# Substitutions in a minibinder against a Gfo/Idh/MocA-like oxidoreductase

The target is a bacterial protein containing a Gfo/Idh/MocA-like oxidoreductase N-terminal domain.

Target sequence: MKTTAIGIIGLSVHSEDFTRIINGTAGKDGRQGCLVTQLYHPPGNPDVEFSTAQLEKFSKTIREHGVAFAGSIEEMLPHVDAVMLLTNDGRPHLREILPVLKAGKPVYIDKPMAESLENVTSIFREAKKYGVPVFTSSALRYVKRAQQFARGETVGKVFGAETWGPAPLQSSHVDLFWDGIHGVELLYTVMGPGCQSVSRVFTPGGDVVTGLWPGGRTGIFRGLRKGRIGFGGTVFGAGGIEAIGGFDGYEGLVDAILEFFRSGKPPVPAEESIEIYTFMKGADISKSKGGMPVKLADVPARK

Starting minibinder, 68 residues: MTLEEQMEKEYFRRMDELKRQGLDPDEDPALMEQMMNDLFNDFFDLEELTDEEEKIMHRFFRQVRFHI

Predicted complex (target, then binder):
């Protein structure tokens, strides 16, 4: 059985966690026939980089799982079949994936996909140019109950949903792109694509972002900046009103990544990922306009 | 020692203590969430955060953990 070799770009909490799940103690052949074999840690920006102590911890764990550390992306690429781009900082993601795309290797790109909507769309444009499949998602999409709701299995047709999650801001990234993406991705998982407009109530303590979908359906993301930290949501469907639950681990996302590497088929199409980031940019524009509604079609996607 | 450095030292101390008890927050999302909330509650009054305290708390998140 030929093992799929995975290279990681970036040294982060996800680099450690995904390596543990994929290479784990359970299988010498790795999860779904995949092993992480290489990692390259590019230089980090000081404003978002992990502490030295955390980076040392991640490195120790990953090396203990048999991963070799490469000196560059180019050195890594001949040794791997697929790439996970797990750099915490979204700003360099476009630059970091270009050699991967040129090498024709499928790539998962971690959140935030980029720091701006322009660079999100540029990444997908470059992927299309090279004919290379690309997948991006928050782990919150793969909460087990969210997936059940997305398939219509428990409440049938979803008429509305509310999700919540942390939304600390980082000035180097468009507003909710930094961390609000988790709750927004969860909202999109249960509502589906097709949001037409957003409006936002913003305070230093948090957000209420309301989206309007066709057919009178509404979705709400509540961003959390004060109080206790957590994730969750509620789905309002034809068959009932049910809780989504919180974050339940990375295994669902990891399995989706490994299946994506095997099939070449992104589980989230580019257009949905672009819409999710457009939703968040629209929420940022609404904030700047005192909470006025913003049509997603009116959100600029390029410079 | 800065407040962030104090919090990081305490974070690792709690991680080590839990691991000695056979628990691993890195493998248990609910345990990690509880430990992080307890840590913040011990360093801050979460009901009365100042803007500066909130910035420190979020900066600490970036540096050590709760970035899913």
């Amino acid at each position: 059985m030929k093992t799929t070799a995975i290279g990681i770009i970036g040294l982060s909490v996800h680099s450690e966690d995904f390596t543990r799940i994929i290479n784990g103690t359970a299988g010498k052949d790795g999860r779904q026939g995949c092993l992480v074999t290489q990692l390259y840690h590019p230089p980090g920006n000081p404003d978002v980089e992990f502490s030295t102590a955390q980076l040392e911890k991640f490195s120790k764990t990953i090396r203990e799982h048999g991963v070799a550390f490469a000196g560059s992306i180019e050195e890594m690429l001949p040794h791997v079949d697929a790439v996970m781009l797990l750099t915490n900082d979204g700003r360099p993601h476009l630059r970091e994936i270009l050699p991967v795309l040129k090498a024709g290797k499928p790539v998962y790109i971690d959140k935030p996909m980029a720091e701006s909507l322009e660079n999100v769309t540029s990444i997908f444009r470059e992927a299309k140019k090279y004919g290379v499949p690309v997948f991006t998602s928050s782990a919150l999409r793969y909460v087990k109950r969210a997936q059940q709701f997305a398939r219509g299995e428990t409440v049938g047709k979803v008429f509305g949903a509310e999700t919540w999650g942390p939304a600390p801001l980082q000035s180097s990234h468009v507003d909710l792109f930094w961390d609000g993406i988790h709750g927004v991705e969860l909202l999109y998982t249960v509502m589906g694509p097709g949001c037409q407009s957003v409006s936002r109530v913003f305070t230093p303590g948090g957000d209420v972002v309301t989206g309007l979908w066709p057919g009178g359906r509404t979705g709400i993301f509540r961003g959390l900046r004060k109080g206790r930290i957590g994730f969750g949501g509620t789905v309002f469907g034809a068959g009932g009103i049910e809780a989504i639950g919180g974050f339940d681990g990375y295994e669902g996302l990891v399995d989706a990544i490994l299946e994506f590497f095997r099939s070449g088929k992104p589980p989230v199409p580019a257009e949905e990922s672009i819409e999710i980031y457009t939703f968040m940019k629209g929420a940022d524009i609404s904030k700047s306009k005192g909470g006025m509604p913003v049509k997603l079609a009116d959100v600029p996607a390029r410079k | 020692m800065t407040l962030e450095e104090q919090m990081e030292k305490e974070y690792f101390r709690r991680m080590d203590e839990l691991k000695r008890q056979g628990l691993d927050p890195d493998e248990d999302p609910a345990l990690m969430e509880q430990m992080m909330n307890d840590l913040f509650n011990d360093f801050f009054d979460l009901e009365e955060l100042t803007d500066e305290e909130e910035k420190i708390m979020h900066r600490f998140f970036r540096q050590v953990r709760f970035h899913i």

The site consists largely of target loops. One presents Arg225, Lys226 and Arg228 beside hydrophobic Ile229 and Phe231, while others supply Phe50, Asn88 and Phe247. Helices add the rings of His14, Trp178, His182 and Tyr250.

All structures and binding effects here are computed and would need checking by experiment. Each design is compared with the baseline, the best sequence so far, and every substitution is in the binder.

## Arginine in place of Gln63

One would expect the design with arginine in place of Gln63 to bind about as tightly as the starting baseline. On helix 3, glutamine only grazes target Glu49, Phe50, Ser51 and Gln54. Arginine hydrogen-bonds to Ser51, but backbone to backbone, so its charge may add little. Gln63 stays.

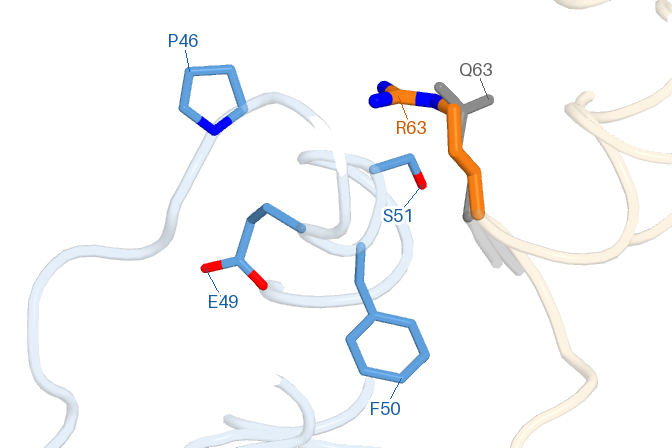
Arginine (orange) in place of Gln63 (gray), with target Pro46, Glu49, Phe50 and Ser51 in blue. Dashes in these pictures mark polar contacts in a single prediction; the text follows the consensus of the predictions, so the two can differ.

## Tyrosine in place of Glu33, tryptophan in place of Asp38

With tyrosine in place of Glu33 and tryptophan in place of Asp38, the binder is predicted to bind less tightly. On helix 2, Glu33 skims target Ile229, Gly230 and Phe231, while Asp38 has no lasting target contact. The variant cannot be placed reliably. Added bulk or lost charge could be responsible, at either position, and neither substitution is kept.

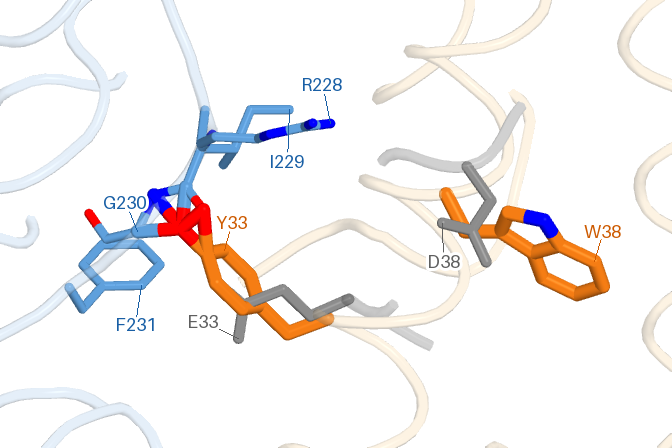
Tyrosine in place of Glu33 and tryptophan in place of Asp38, with target Arg228 through Phe231.

## Histidine in place of Val64

Predicted affinity with histidine in place of Val64 turns out essentially unchanged. This helix 3 valine brushes target Phe50 and Gln54, whereas the larger histidine rests against Gln54. Elsewhere, the binder gains contacts with target Lys226 and Ile229, but its Asn37 loses a hydrogen bond to the Ile229 backbone. These shifts bring no net benefit, and Val64 stays.

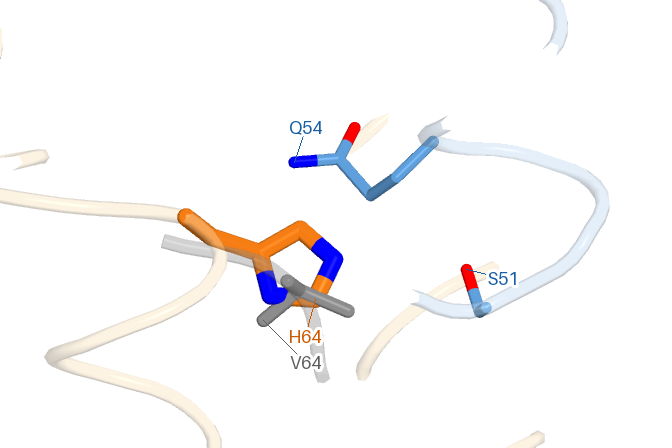
Histidine in place of Val64, with target Ser51 and Gln54.

## Valine in place of Glu33

With valine in place of Glu33, the binder's modelled hold stays about the same. Like glutamate, valine hardly reaches target Ile229, so it probably buries little hydrophobic surface. Other binder residues gain contacts with target Lys226 and Ile229 and lose one with Ala53. The baseline stands.

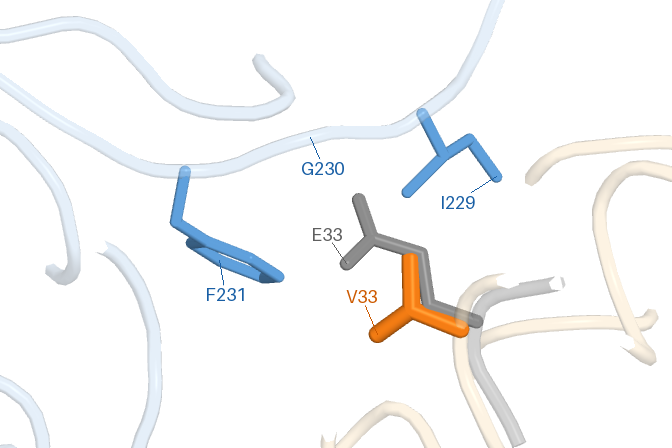
Valine in place of Glu33, with target Ile229, Gly230 and Phe231.

## Histidine in place of Glu8, phenylalanine in place of Arg62

One would expect histidine in place of Glu8, together with phenylalanine in place of Arg62, to weaken binding. Glu8, on helix 1, hydrogen-bonds to target Ser51, and Arg62, on helix 3, lies against target Trp178. The variant has no dependable pose. Rigid rings may substitute poorly for these flexible, charged side chains, but their effects cannot be separated. Both are dropped.

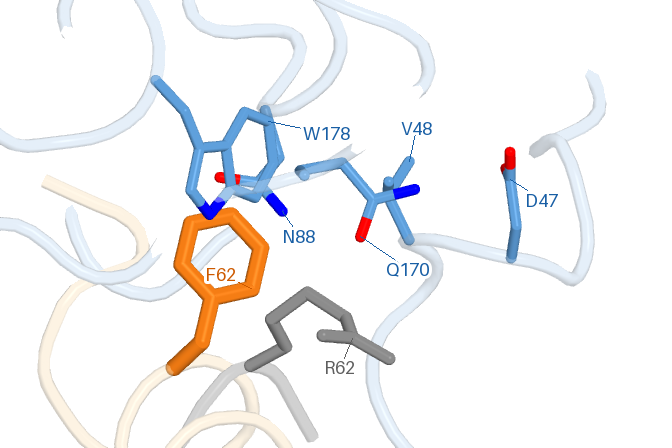
Phenylalanine in place of Arg62, overlaid on the earlier pose, with target Asp47, Val48, Asn88, Gln170 and Trp178.

## Isoleucine in place of Glu54

With isoleucine in place of Glu54, the binder is predicted to bind more tightly. Both side chains sit on helix 3 against target Lys226, so the contacts alone do not explain the gain. Glutamate makes no salt bridge there, and isoleucine may better suit the lysine's hydrocarbon stem. Ile54 joins the baseline.

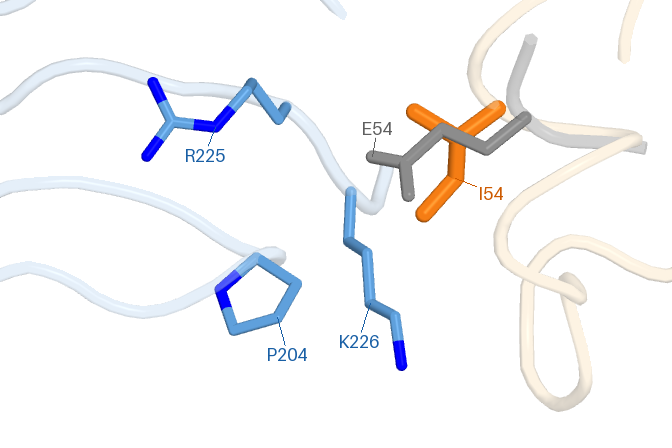
Isoleucine in place of Glu54, with target Pro204, Arg225 and Lys226.

## Threonine in place of Asn37

Computed affinity with threonine in place of Asn37 turns out far lower. From helix 2, asparagine leans on target Arg228 and hydrogen-bonds to the Ile229 backbone. The variant's placement is uncertain. Threonine is shorter and branches next to the backbone, which may strain the helix or spoil its fit against this loop. Asn37 stays.

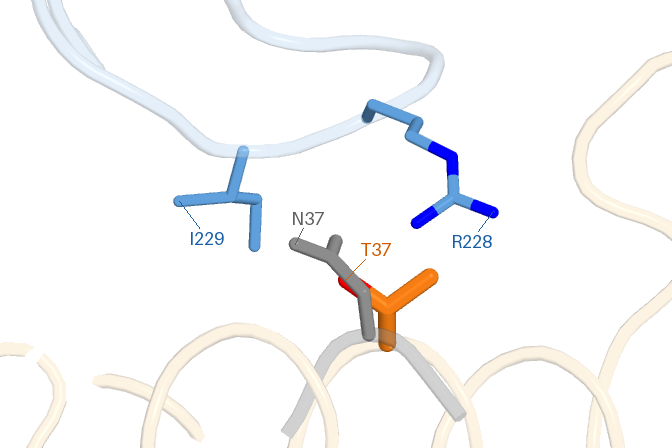
Threonine in place of Asn37, with target Arg228 and Ile229.

## Glycine in place of Asp26

With glycine in place of Asp26, the binder's hold is expected to loosen. This loop aspartate forms a salt bridge with target Lys57, while glycine makes no persistent contact. Losing the charge pair plausibly outweighs a new contact between binder Glu33 and target Gly230. Asp26 is retained.

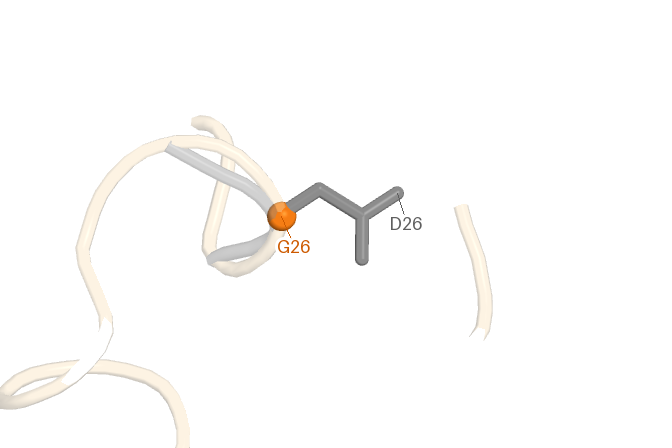
Glycine in place of Asp26, with the old binder overlaid on the new pose and no target residue near enough to draw.

## Methionine in place of Arg62

One would expect the design with methionine in place of Arg62 to bind more weakly. Arginine touches target Val48 and Trp178; methionine keeps Trp178 and trades Val48 for Gln170. Since packing survives, the loss may reflect arginine's charged, hydrogen-bonding tip, which the earlier phenylalanine also lacks. Arg62 stays.

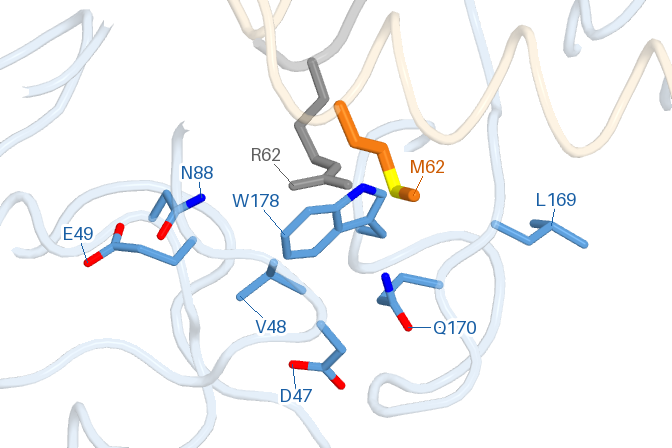
Methionine in place of Arg62, with target residues including Val48, Gln170 and Trp178.

## Glycine in place of Phe66

With glycine in place of Phe66, the binder is predicted to bind far more tightly. In the tail after helix 3, phenylalanine rests on target Ile229, whereas glycine lies loosely near Phe50, Asn88 and Asp179. Binder His67 now meets target Asn88 and Pro112 and hydrogen-bonds to the Asn88 backbone. Glycine's small size and flexibility probably let the tail settle differently, repaying the lost aromatic contact. Gly66 joins the baseline.

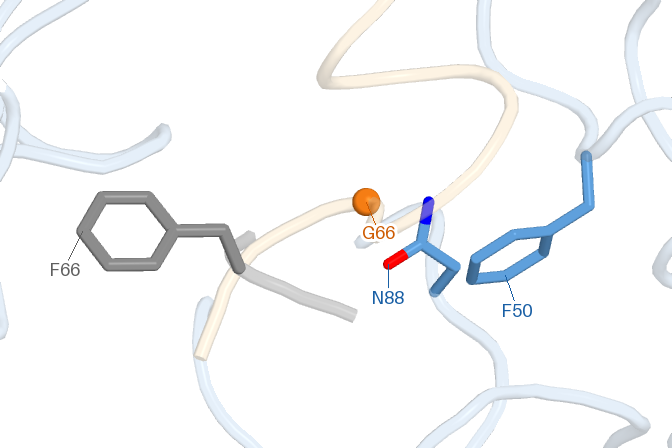
Glycine in place of Phe66, with the old binder overlaid on the new pose beside target Phe50 and Asn88.

## Threonine in place of Arg65, valine in place of Ile68

Predicted affinity with threonine in place of Arg65 and valine in place of Ile68 turns out much lower. Arg65, ending helix 3, contacts target Val13. Terminal Ile68 nestles among target His182, Phe231, Phe247 and Tyr250, its backbone hydrogen-bonding to His14 and His182. Valine may underfill this aromatic pocket, though the paired change and an unreliable pose leave that open. Neither is adopted here.

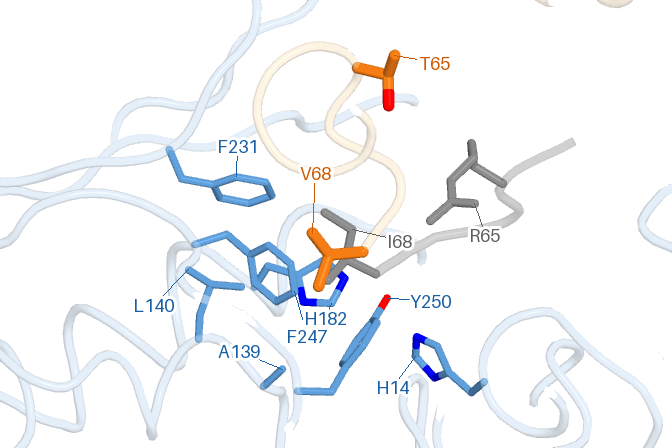
Valine in place of Ile68 and threonine in place of Arg65, with target residues including His14, His182, Phe231, Phe247 and Tyr250.

## Aspartate in place of Glu33, tyrosine in place of His58

With aspartate in place of Glu33 and tyrosine in place of His58, the modelled hold loosens greatly. In this baseline, Glu33 contacts target Ile229 and hydrogen-bonds to the Gly230 backbone. His58, on helix 3, fits against target Pro168 and Arg225 and hydrogen-bonds to the latter's backbone. No convincing pose emerges for the variant. Aspartate may fall short, or tyrosine may crowd the site. Both are discarded.

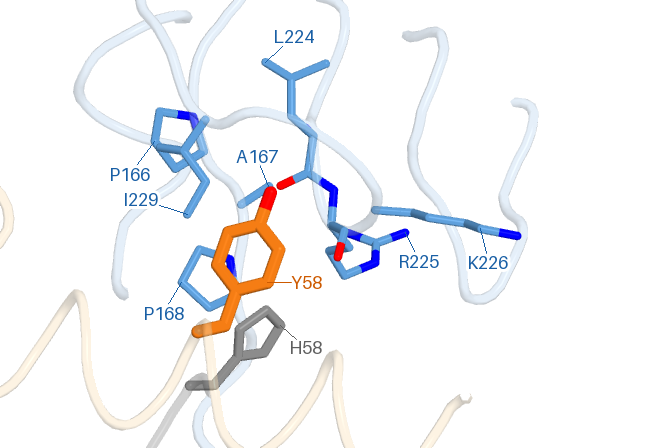
Tyrosine in place of His58, with target residues including Pro166, Pro168, Arg225 and Ile229.

## Alanine in place of Met36, isoleucine in place of Asn37

One would expect far weaker binding with alanine in place of Met36 and isoleucine in place of Asn37. On helix 2, Met36 only brushes target Ile229, while Asn37 contacts Arg228 and Ile229 and bonds to the Ile229 backbone. The variant cannot be positioned with confidence. Isoleucine branches like threonine, suggesting the same difficulty, although alanine could contribute. The baseline stands.

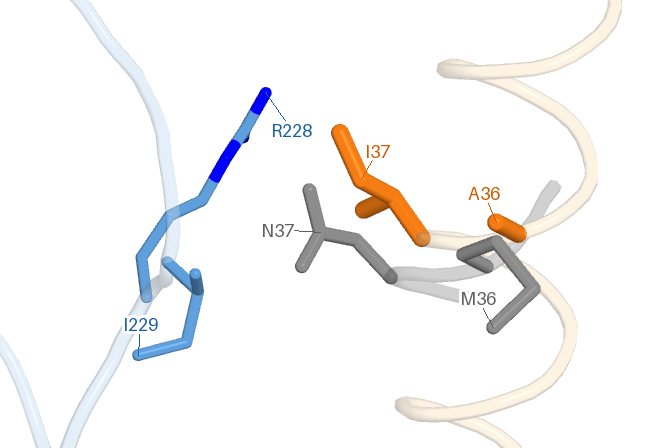
Isoleucine in place of Asn37 and alanine in place of Met36, with target Arg228 and Ile229.

## Threonine in place of Arg65, glycine in place of His67

With threonine in place of Arg65 and glycine in place of His67, the binder is predicted to bind more tightly. Threonine only grazes target Val13, where arginine packs, and Tyr250. In the tail, His67's contacts with target Asn88, Lys111, Pro112 and Trp178 give way to a hydrogen bond from glycine's backbone to His182.

Helix 3 gains contacts with target Arg225 and Ile229, while the binder loses some with Asp47, Val48 and Gln54. A more flexible tail may let the helix seat better, but neither substitution can be credited alone. Both join the baseline. Tolerance of Thr65 here also hints that Val68 accounts for the earlier loss.

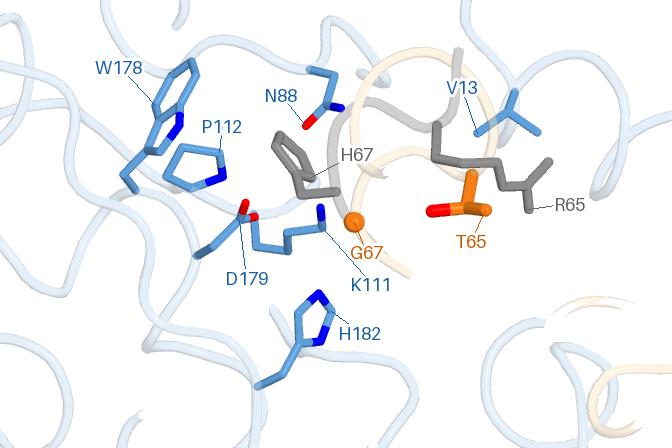
Glycine in place of His67 and threonine in place of Arg65, with target residues including Val13, Asn88, Lys111 and His182.

## Methionine in place of Asn37

Computed affinity with methionine in place of Asn37 turns out about the same. Methionine keeps the contact with target Arg228 without the hydrogen bond to Ile229. That bond therefore seems dispensable, and branching near the backbone better explains the threonine and isoleucine results. Contacts elsewhere shift in both directions, and Asn37 stays.

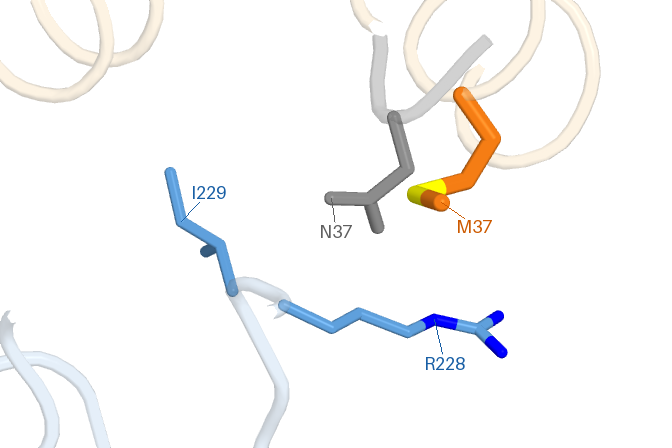
Methionine in place of Asn37, with target Arg228 and Ile229.

## What this target wants from a binder

The best design carries Ile54, Thr65, Gly66 and Gly67. It is predicted to bind far more tightly than the start, with a confidently modelled interface.

Final sequence: MTLEEQMEKEYFRRMDELKRQGLDPDEDPALMEQMMNDLFNDFFDLEELTDEEIKIMHRFFRQVTGGI

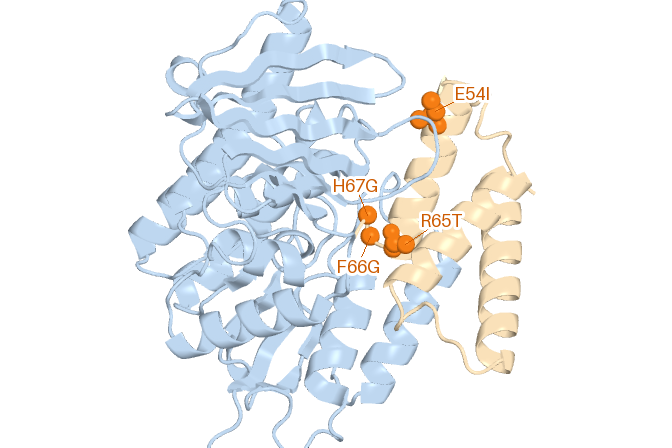
The final complex, with the target pale blue, the binder pale orange and side chains that differ from the start as orange spheres.

The predictions favor a small, flexible tail ending in a substantial hydrophobic residue. Binder Gly66 and Gly67 offer backbone hydrogen bonds to target Asn88, Lys111 and His182, while Ile68 occupies the aromatic pocket.

On helix 3, they favor hydrophobic Ile54 against target Arg225 and Lys226, and Arg62 against Trp178, where it finally also forms a salt bridge with target Asp179. Binder His58 looks worth keeping beside target Pro168, though it is only replaced as part of a pair. Elsewhere, binder position 26 suits an acid facing target Lys57, and position 37 accepts asparagine or methionine against Arg228.

The predictions argue against a bulky ring at binder position 66, branching next to the backbone at 37, removing the charge at 26 or 62 and, less certainly, shortening Ile68.